# Mutations in a minibinder designed against bacterial cytidine deaminase

Target, bacterial cytidine deaminase: MDIKKDNAMYMEIALLTSKRSYAKRLKVGCVIVKNHSIISFGWNGMPTGYDNCCEDEVDGKLITKPEVQHAELNAIAKLAQNGYSSEGAKIFITHSPCLHCSLLIQKCGIKEVYYHTTYRSSDGLEFLKKSGIKVEQL

Starting binder: GEEEEEFEKLLEDFFSNEDLAEFFRELYKALSKDLTPSQKKIFAKMFEKAIKEIKKENLNNFGRNAALINILLMIRKELKEEEEKEKQ

Computed backbone of the complex, before any changes:
């Protein structure tokens, strides 16, 4: 009831964060919640100090630059940079995490993963479920 | 109005990053969308107060953003809870 309304609101905020992404192919947003508080948020984009354009154009096709950082990475990295733990946290991601981000999520002690849109591969979601992490589509 | 101009200036002064200012502007609009006109006035005043109080804190941008988001969520929750009590 209140928990479900809170989780829906956290996902709405994650969707709002995704609007800040300069990526043309896919805009991803993320919030991390602990003790009923948002402790971090982020979106996919180029590293600090780089131009914001996330794609190269090759033969008329947009190719995502390899330096583009995932929303999950940006949100988690901010916690580490600022000395905060994500142990026991919830994470809300606009798109299902890839395997690499899922490994990071698990290693950071995050216990609940919520995603809005299924994205291509299920390898990340399968890993999270096998690891005993709650995974739910919102 | 004078209140809207003060609010926009407060956002511009508080955020040096235009992307963050726009995010918080959109968040404010989303959180206030289903509020009554009376509640919107209270929400705006409490938001302005929150920004001023956070500026007094010697926080980095990470801490400021986290504090502001959570204060906005708390204010909205309190306004909605008061509305429910009045319907009883």
């Amino acid at each position: 009831m209140d928990i479900k309304k809170d989780n829906a609101m956290y996902m709405e905020i994650a969707l709002l964060t995704s609007k800040r992404s300069y990526a043309k192919r896919l805009k991803v947003g993320c919030v991390i919640v602990k003790n009923h508080s948002i402790i971090s948020f982020g979106w996919n984009g180029m590293p600090t100090g780089y131009d914001n354009c996330c794609e190269d154009e090759v033969d008329g096709k947009l190719i995502t630059k390899p330096e583009v950082q995932h929303a999950e990475l940006n949100a988690i990295a901010k916690l580490a940079q600022n000395g905060y733990s994500s142990e026991g946290a919830k994470i809300f991601i606009t798109h299902s995490p890839c395997l690499h981000c899922s490994l990071l999520i698990q290693k950071c002690g995050i216990k609940e993963v919520y995603y809005h849109t299924t994205y291509r591969s299920s390898d990340g979601l399968e890993f999270l479920k096998k690891s005993g992490i709650k995974v739910e589509q919102l | 109005g004078e209140e809207e101009e003060e609010f926009e200036k407060l956002l511009e002064d508080f955020f040096s990053n235009e992307d963050l200012a726009e995010f918080f502007r959109e968040l404010y609009k989303a959180l206030s969308k289903d509020l009554t006109p009376s509640q919107k006035k209270i929400f705006a005043k409490m938001f302005e107060k929150a920004i001023k109080e956070i500026k007094k804190e010697n926080l980095n941008n990470f801490g400021r953003n986290a504090a502001l988001i959570n204060i906005l969520l708390m204010i909205r929750k309190e306004l909605k809870e008061e509305e429910e009590k009045e319907k009883q």

All structures and binding changes described here were predicted computationally, not measured in the laboratory.

## 1. D34Y

In the starting design, which served as the first parent, binder loop residue D34 had no steady contact with the target. Its replacement by tyrosine was expected to reduce affinity, and the parent was kept. The variant could not be placed reliably on the target, so contacts offered no explanation.

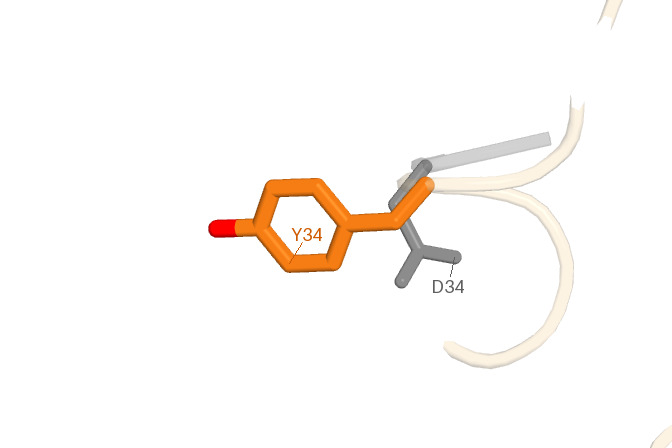
Binder mutation D34Y, with no target residue near enough to draw; in the close-ups, old side chains are gray, new ones orange and target residues blue. The close-ups each come from a single predicted structure, whose polar contacts are dashed; some don't hold up in repeat predictions, and the text doesn't count them.

## 2. E26T

E26, on binder helix 2, only grazed target L16 and K19. With threonine here, predicted affinity fell, and the mutation was not retained. The binding geometry was too uncertain to show what the shorter, uncharged side chain touched or why it fared worse.

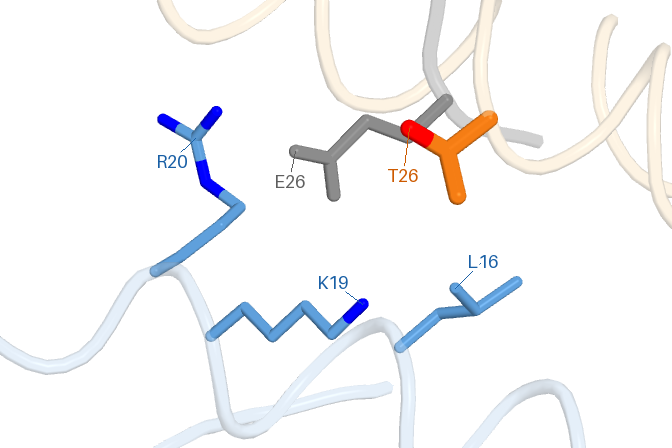
Binder mutation E26T beside target L16, K19 and R20.

## 3. I69E/N70Y

Both mutations lay on binder helix 4, facing a target strand. I69 packed against target I38 and F41, while N70 rested on target S37 and hydrogen-bonded to the backbone of I38. The pair was expected to reduce affinity greatly and was discarded.

No dependable model of the complex emerged. A charge beside hydrophobic residues could have been costly, as could replacing a small hydrogen-bonding amide with a bulky ring, but the two effects were not separated.

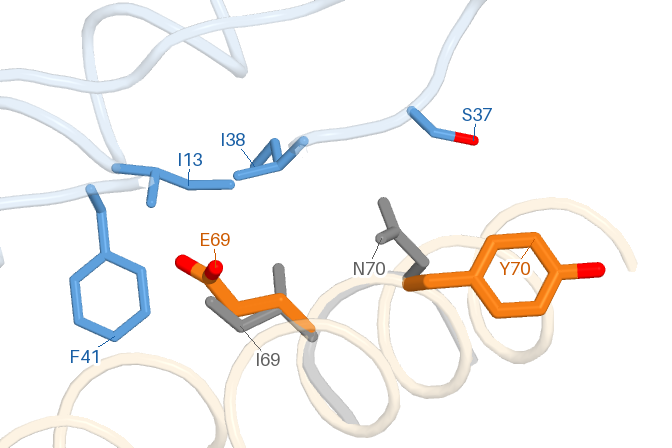
Binder mutations I69E/N70Y, laid onto the parent's pose, with target I13, S37, I38 and F41.

## 4. F23W/F62L

F23, on binder helix 2, lay against target I13, L16, T17, R20 and F41. F62, on helix 4, contacted target S40, K78, N82 and Y84. Together, the mutations were expected to enhance affinity, and this variant became the parent.

W23 kept the packing on target T17, R20 and F41 and added a hydrogen bond to T17, though it no longer lay against I13 or L16. L62 retained the partners of phenylalanine and also reached target L79. Elsewhere, binder N60 gained packing on target N82, while binder L27 lost target L16 and binder I69 lost target I38. Tryptophan offers a ring NH that phenylalanine lacks, and branched leucine may have fitted its site better than a flat ring. This variant alone could not apportion the credit.

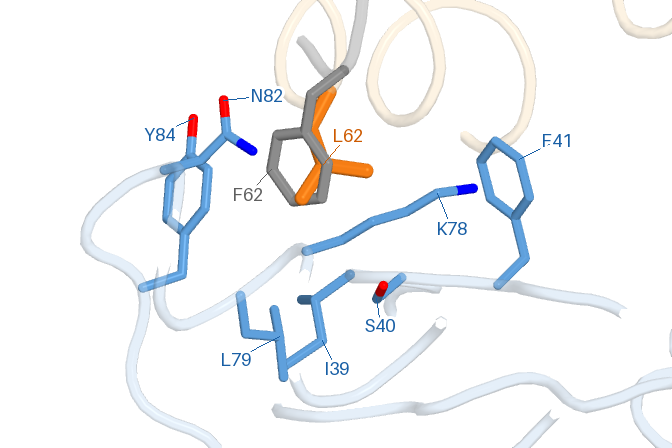
Binder mutation F62L among target S40, F41, K78, L79, N82 and Y84.

## 5. E26T

In the new parent, binder E26 packed against target L16. Threonine was expected to enhance affinity in this background, and it was carried forward alongside F23W/F62L.

T26 still lay against target L16, now joined there by binder L27 and A30. Binder L62 gained contact with target F41 as binder I69 lost it. A short, uncharged side chain may have let helix 2 settle around the exposed leucine. Because the same mutation lowered predicted affinity in variant 2, any such benefit apparently depended on W23, L62 or both.

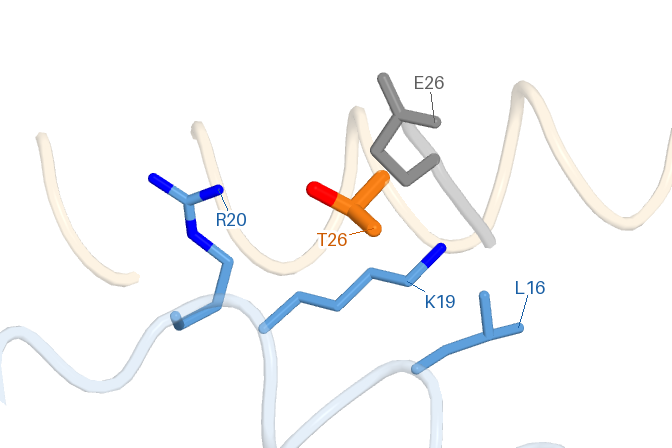
Binder mutation E26T near target L16, K19 and R20.

## 6. L73I/K77Q

On binder helix 4, L73 packed against target M9 and I13, and K77 brushed target M1 and D6. The double mutation was expected to weaken binding, so the parent stood.

I73 kept the same hydrophobic partners, while Q77 made only faint contact with target M1. Isoleucine is less favorable in helices than leucine, and glutamine removed a possible attraction to the acidic target D6. Either could have contributed.

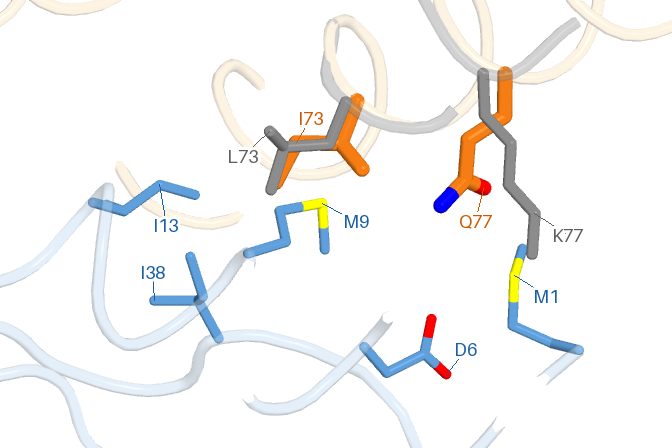
Binder mutations L73I/K77Q with target M1, D6, M9, I13 and I38.

## 7. D34Y

Binder D34 still lacked a steady target contact in the F23W/E26T/F62L parent. Here tyrosine brought a large predicted loss of affinity and was rejected. As in variant 1, the binder's placement was uncertain. Aspartate often stabilizes turns and helix ends, so an effect on the binder's own loop was plausible, though not demonstrated.

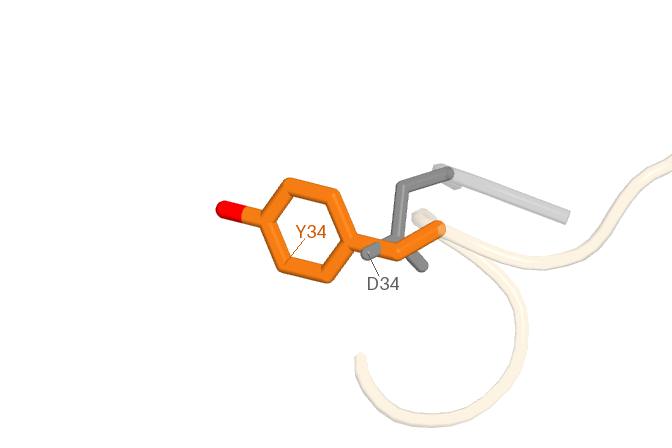
Binder mutation D34Y, with no target residue close enough to be shown.

## 8. D34Y/K77Q

This variant combined a mutation at binder D34, away from the interface, with one at K77, which lightly touched target M1 and D6. Affinity was expected to drop sharply, and neither was adopted. No trustworthy binding mode was obtained. D34Y alone had caused a large predicted loss, so the result said little about K77Q.

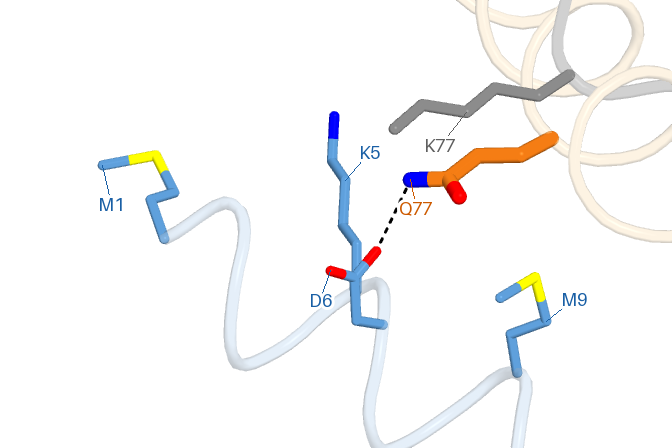
Binder mutation K77Q near target M1, K5, D6 and M9.

## 9. L62F/I71T

Binder L62 nestled among target S40, F41, K78, L79, N82 and Y84, whereas I71, also on helix 4, had no steady target contact. The mutations were expected to reduce affinity substantially, leaving the parent unchanged.

F62 retained only target K78, N82 and Y84, and T71 made no lasting contact. Binder N60 lost its packing and backbone hydrogen bond with target N82, and binder L27 lost target L16, although binder L73 gained target I38. The ring appeared to fit poorly, but threonine might also have destabilized the helix.

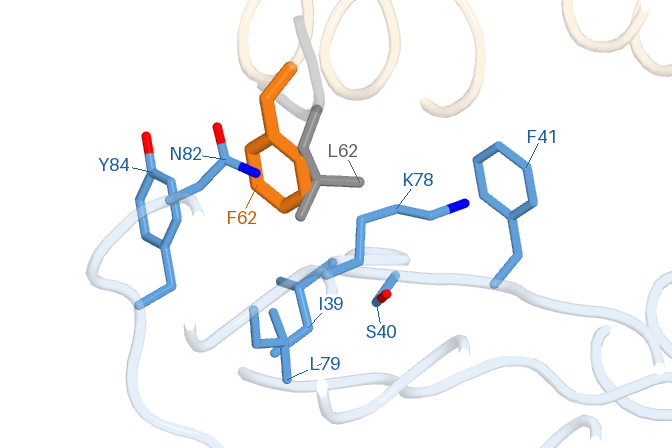
Binder mutation L62F with target S40, F41, K78, L79, N82 and Y84.

## 10. L62F

Binder L62, which bridged the target strand at S40 and F41 and the region of K78, L79, N82 and Y84, was next mutated alone. A large reduction in affinity was predicted, and leucine was retained.

F62 contacted target S40, K78, N82 and Y84 but missed F41 and L79. Neighboring binder N60 lost its packing on target N82 and its hydrogen bonds to the N82 backbone and to Y84. This single reversion showed that leucine mattered in this parent, probably because it reached the hydrophobic residues while leaving N60 close to its polar partners.

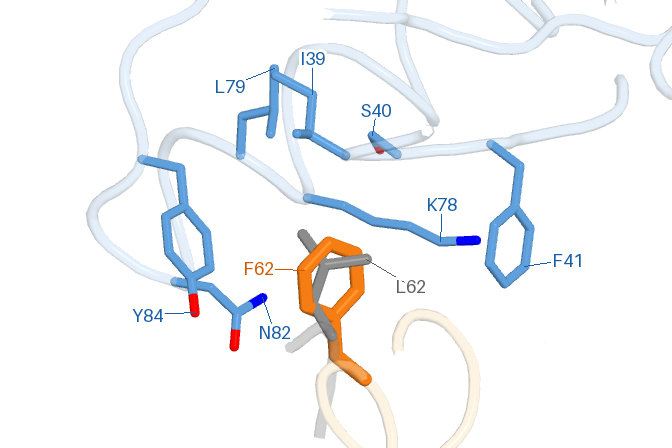
The single binder mutation L62F among target S40, F41, K78, L79, N82 and Y84.

## 11. A30G

The methyl group of A30, on binder helix 2, rested on target L16. Removing it was expected to reduce affinity, and the parent was kept.

G30 only skimmed target E12 and L16. Binder L31 gained packing on target I13, and binder R76 formed a salt bridge with target E12, but these did not compensate. Glycine probably cost both a small hydrophobic contact and some helix stability.

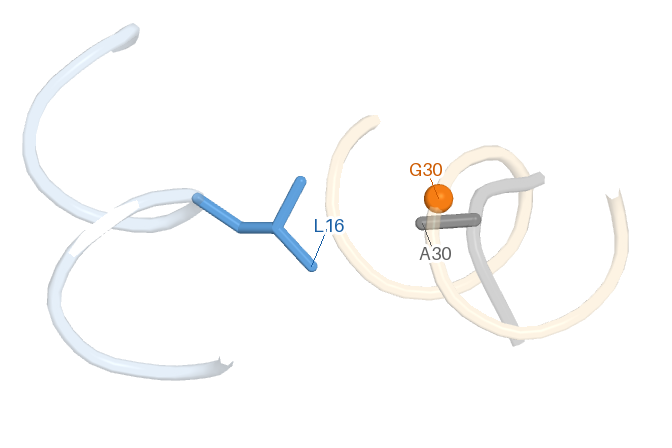
Binder mutation A30G opposite target L16.

## 12. D19V

D19, near the start of binder helix 2, made glancing contact with target Y22 and W43. Valine was expected to lower affinity markedly and was not carried forward. The complex was too uncertain for new contacts to be assigned. Aspartate suits the first turn of a helix better than valine does, which may have mattered more than the nearby aromatic surface.

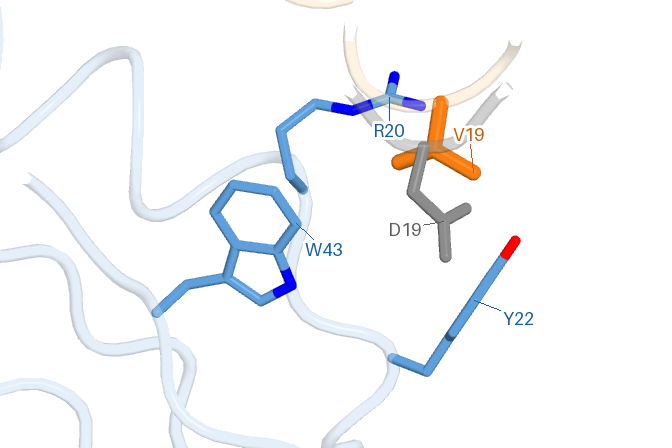
Binder mutation D19V beside target R20, Y22 and W43.

## 13. L20Y

L20, on binder helix 2, packed against target F41. Predicted affinity was much lower with tyrosine, so the variant was set aside.

Y20 kept target F41 and extended to K78, but binder L62 lost target S40 and F41, and binder W23 lost target R20. New contacts arose between binder T26 and target R20 and between binder L31 and target I13. The larger ring may have crowded the space around F41, displacing more useful packing.

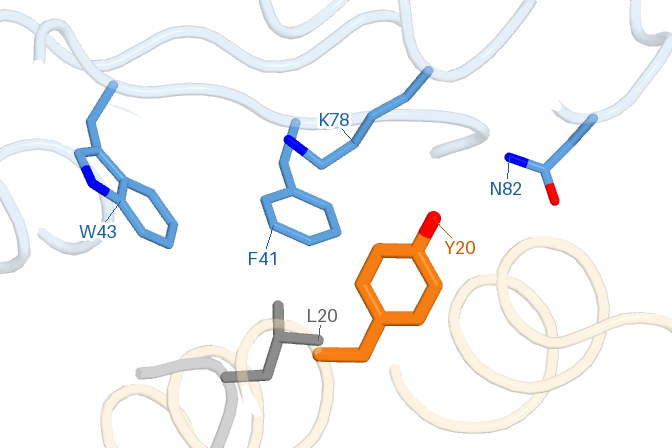
Binder mutation L20Y with target F41, W43, K78 and N82.

## 14. L27I/D34Y

L27, on binder helix 2, lay against target I13 and L16, while binder D34 had no steady partner on the target. The combination was expected to reduce affinity considerably and was dropped.

I27 kept both partners, and Y34 remained off the interface. Binder W23, L62 and N65 lost target R20, S40 and F41, respectively. Binder T26 gained target R20, L73 gained target I38, and R76 formed a salt bridge with target E12. Since D34Y was already damaging alone, the effect of isoleucine remained unresolved.

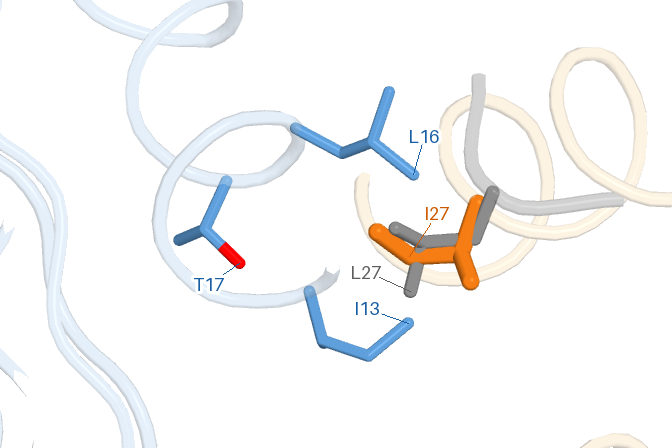
Binder mutation L27I facing target I13, L16 and T17.

## 15. L62F/L73I

Both binder leucines lay on helix 4, with L62 contacting target S40, F41, K78, L79, N82 and Y84, and L73 contacting target M9 and I13. A steep decline in affinity was expected, and the parent remained in place.

F62 again missed target F41 and L79, and binder N60 lost the same interactions with target N82 and Y84 as in variant 10. I73 kept target M9 but exchanged I13 for I38. L62F could have accounted for the decline without any contribution from L73I.

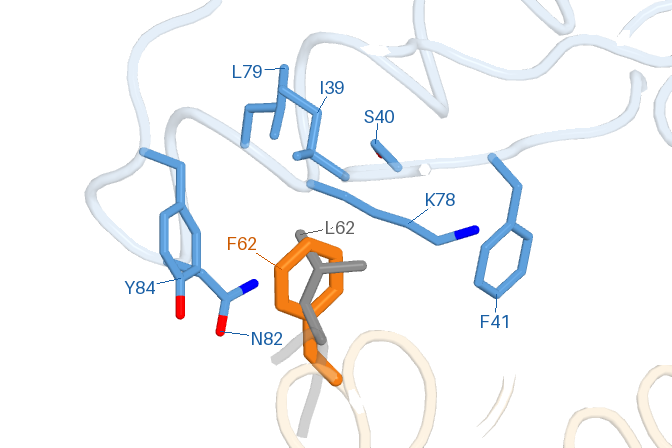
Binder mutation L62F near target S40, F41, K78, L79, N82 and Y84.

## 16. D34Y/A66I

A66, on binder helix 4, lay at the edge of contact with target I38 and I39, and binder D34 made no steady contact. Mutating both was expected to weaken binding greatly, and neither change was kept.

I66 packed against target I39, while Y34 found no partner. Binder L62 lost target S40 and L79, and binder T26, L73 and R76 gained the same contacts as in variant 14. The added bulk may have lifted helix 4 near L62, but the presence of D34Y prevented a verdict on A66I.

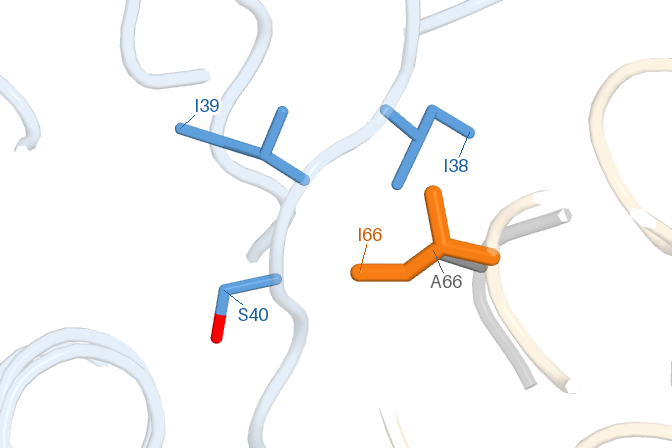
Binder mutation A66I against target I38, I39 and S40.

## 17. D19E/K33E

On binder helix 2, D19 lightly touched target Y22 and W43, and K33 had no steady target contact. The pair was expected to reduce affinity strongly and was not adopted.

The longer E19 packed against target W43 and formed a salt bridge with target K78, while E33 stayed off the interface. Binder T26 gained target R20, but binder E22 and W23 both lost it, and binder L62 lost target F41. The salt bridge may have come at the expense of central packing, although the charge reversal at position 33 could also have contributed.

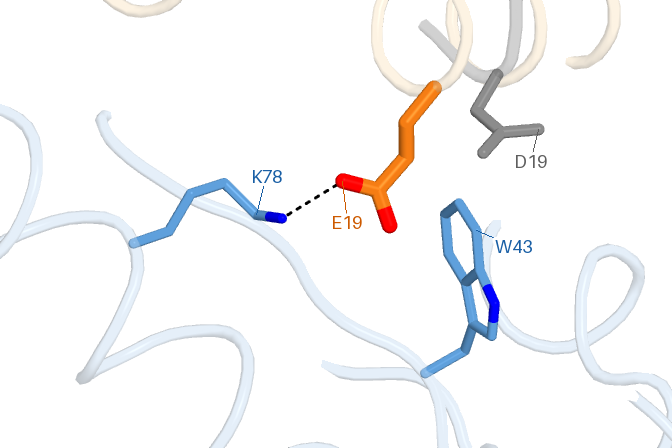
Binder mutation D19E with target W43 and K78, the parent binder laid onto the variant's pose.

## 18. L27Y

Binder L27 covered the hydrophobic pair I13 and L16 on the target helix. Tyrosine was expected to cause a large loss of affinity, and the parent was retained.

Y27 kept target L16, lost I13 and hydrogen-bonded to T17, while the bond from binder W23 to that threonine disappeared. Binder L20 lost target F41 and binder E22 lost target R20, though binder L31 gained target I13 and binder I69 gained I13 and F41. Tyrosine seemingly competed with W23 for T17 and unsettled helix 2.

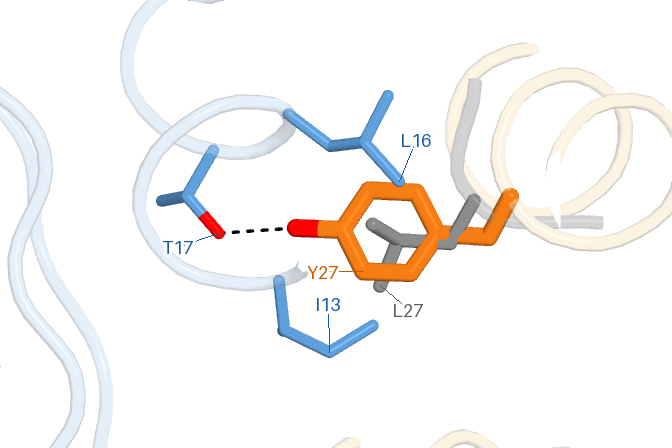
Binder mutation L27Y with target I13, L16 and T17.

## Final design and preferences of the target

The best design was variant 5, carrying F23W/E26T/F62L. It had a confidently modelled interface and was expected to bind far more strongly than the starting design.

Final binder: GEEEEEFEKLLEDFFSNEDLAEWFRTLYKALSKDLTPSQKKIFAKMFEKAIKEIKKENLNNLGRNAALINILLMIRKELKEEEEKEKQ

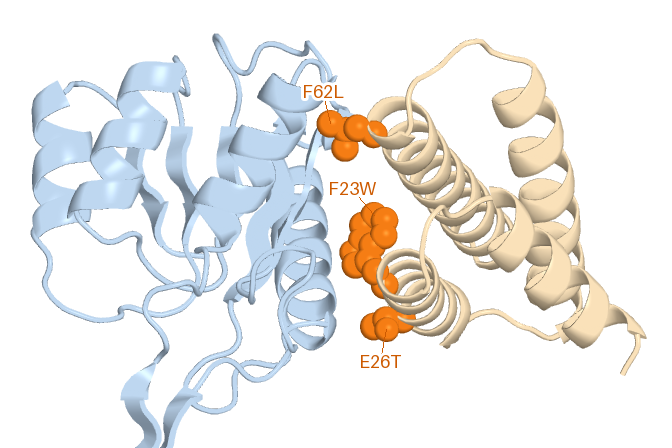
The final complex, with the target pale blue, the binder pale orange and side chains that differ from the start shown as orange spheres.

On binder helix 2, the predictions favored compact side chains around one large aromatic residue. W23 hydrogen-bonded to target T17 and packed against T17, R20, F41 and W43, although its contribution was never isolated. Binder L20 covered target F41, and binder E22 lay against target R20. Binder T26, L27 and A30 surrounded target L16, with L27 also reaching I13. Leucine was preferred to tyrosine at positions 20 and 27, and alanine to glycine at 30. Threonine at 26 helped only once F23W/F62L was present.

On helix 4, the clearest preference was for leucine over phenylalanine at position 62, where it reached target F41 and L79 and was compatible with hydrogen bonds from binder N60 to target N82 and Y84. Binder N65 lay against target F41, the amide of N70 bonded to the target I38 backbone, and hydrophobic L73 covered target M9 and I13. Positions 69, 70 and 73 were changed only in pairs, leaving their individual requirements less certain.

The predictions also favored keeping aspartate at binder positions 19 and 34 despite little or no target contact. They argued against valine at 19, tyrosine at 34, and adding a ring, hydrogen bond or salt bridge at the expense of the interactions made by binder W23 and L62.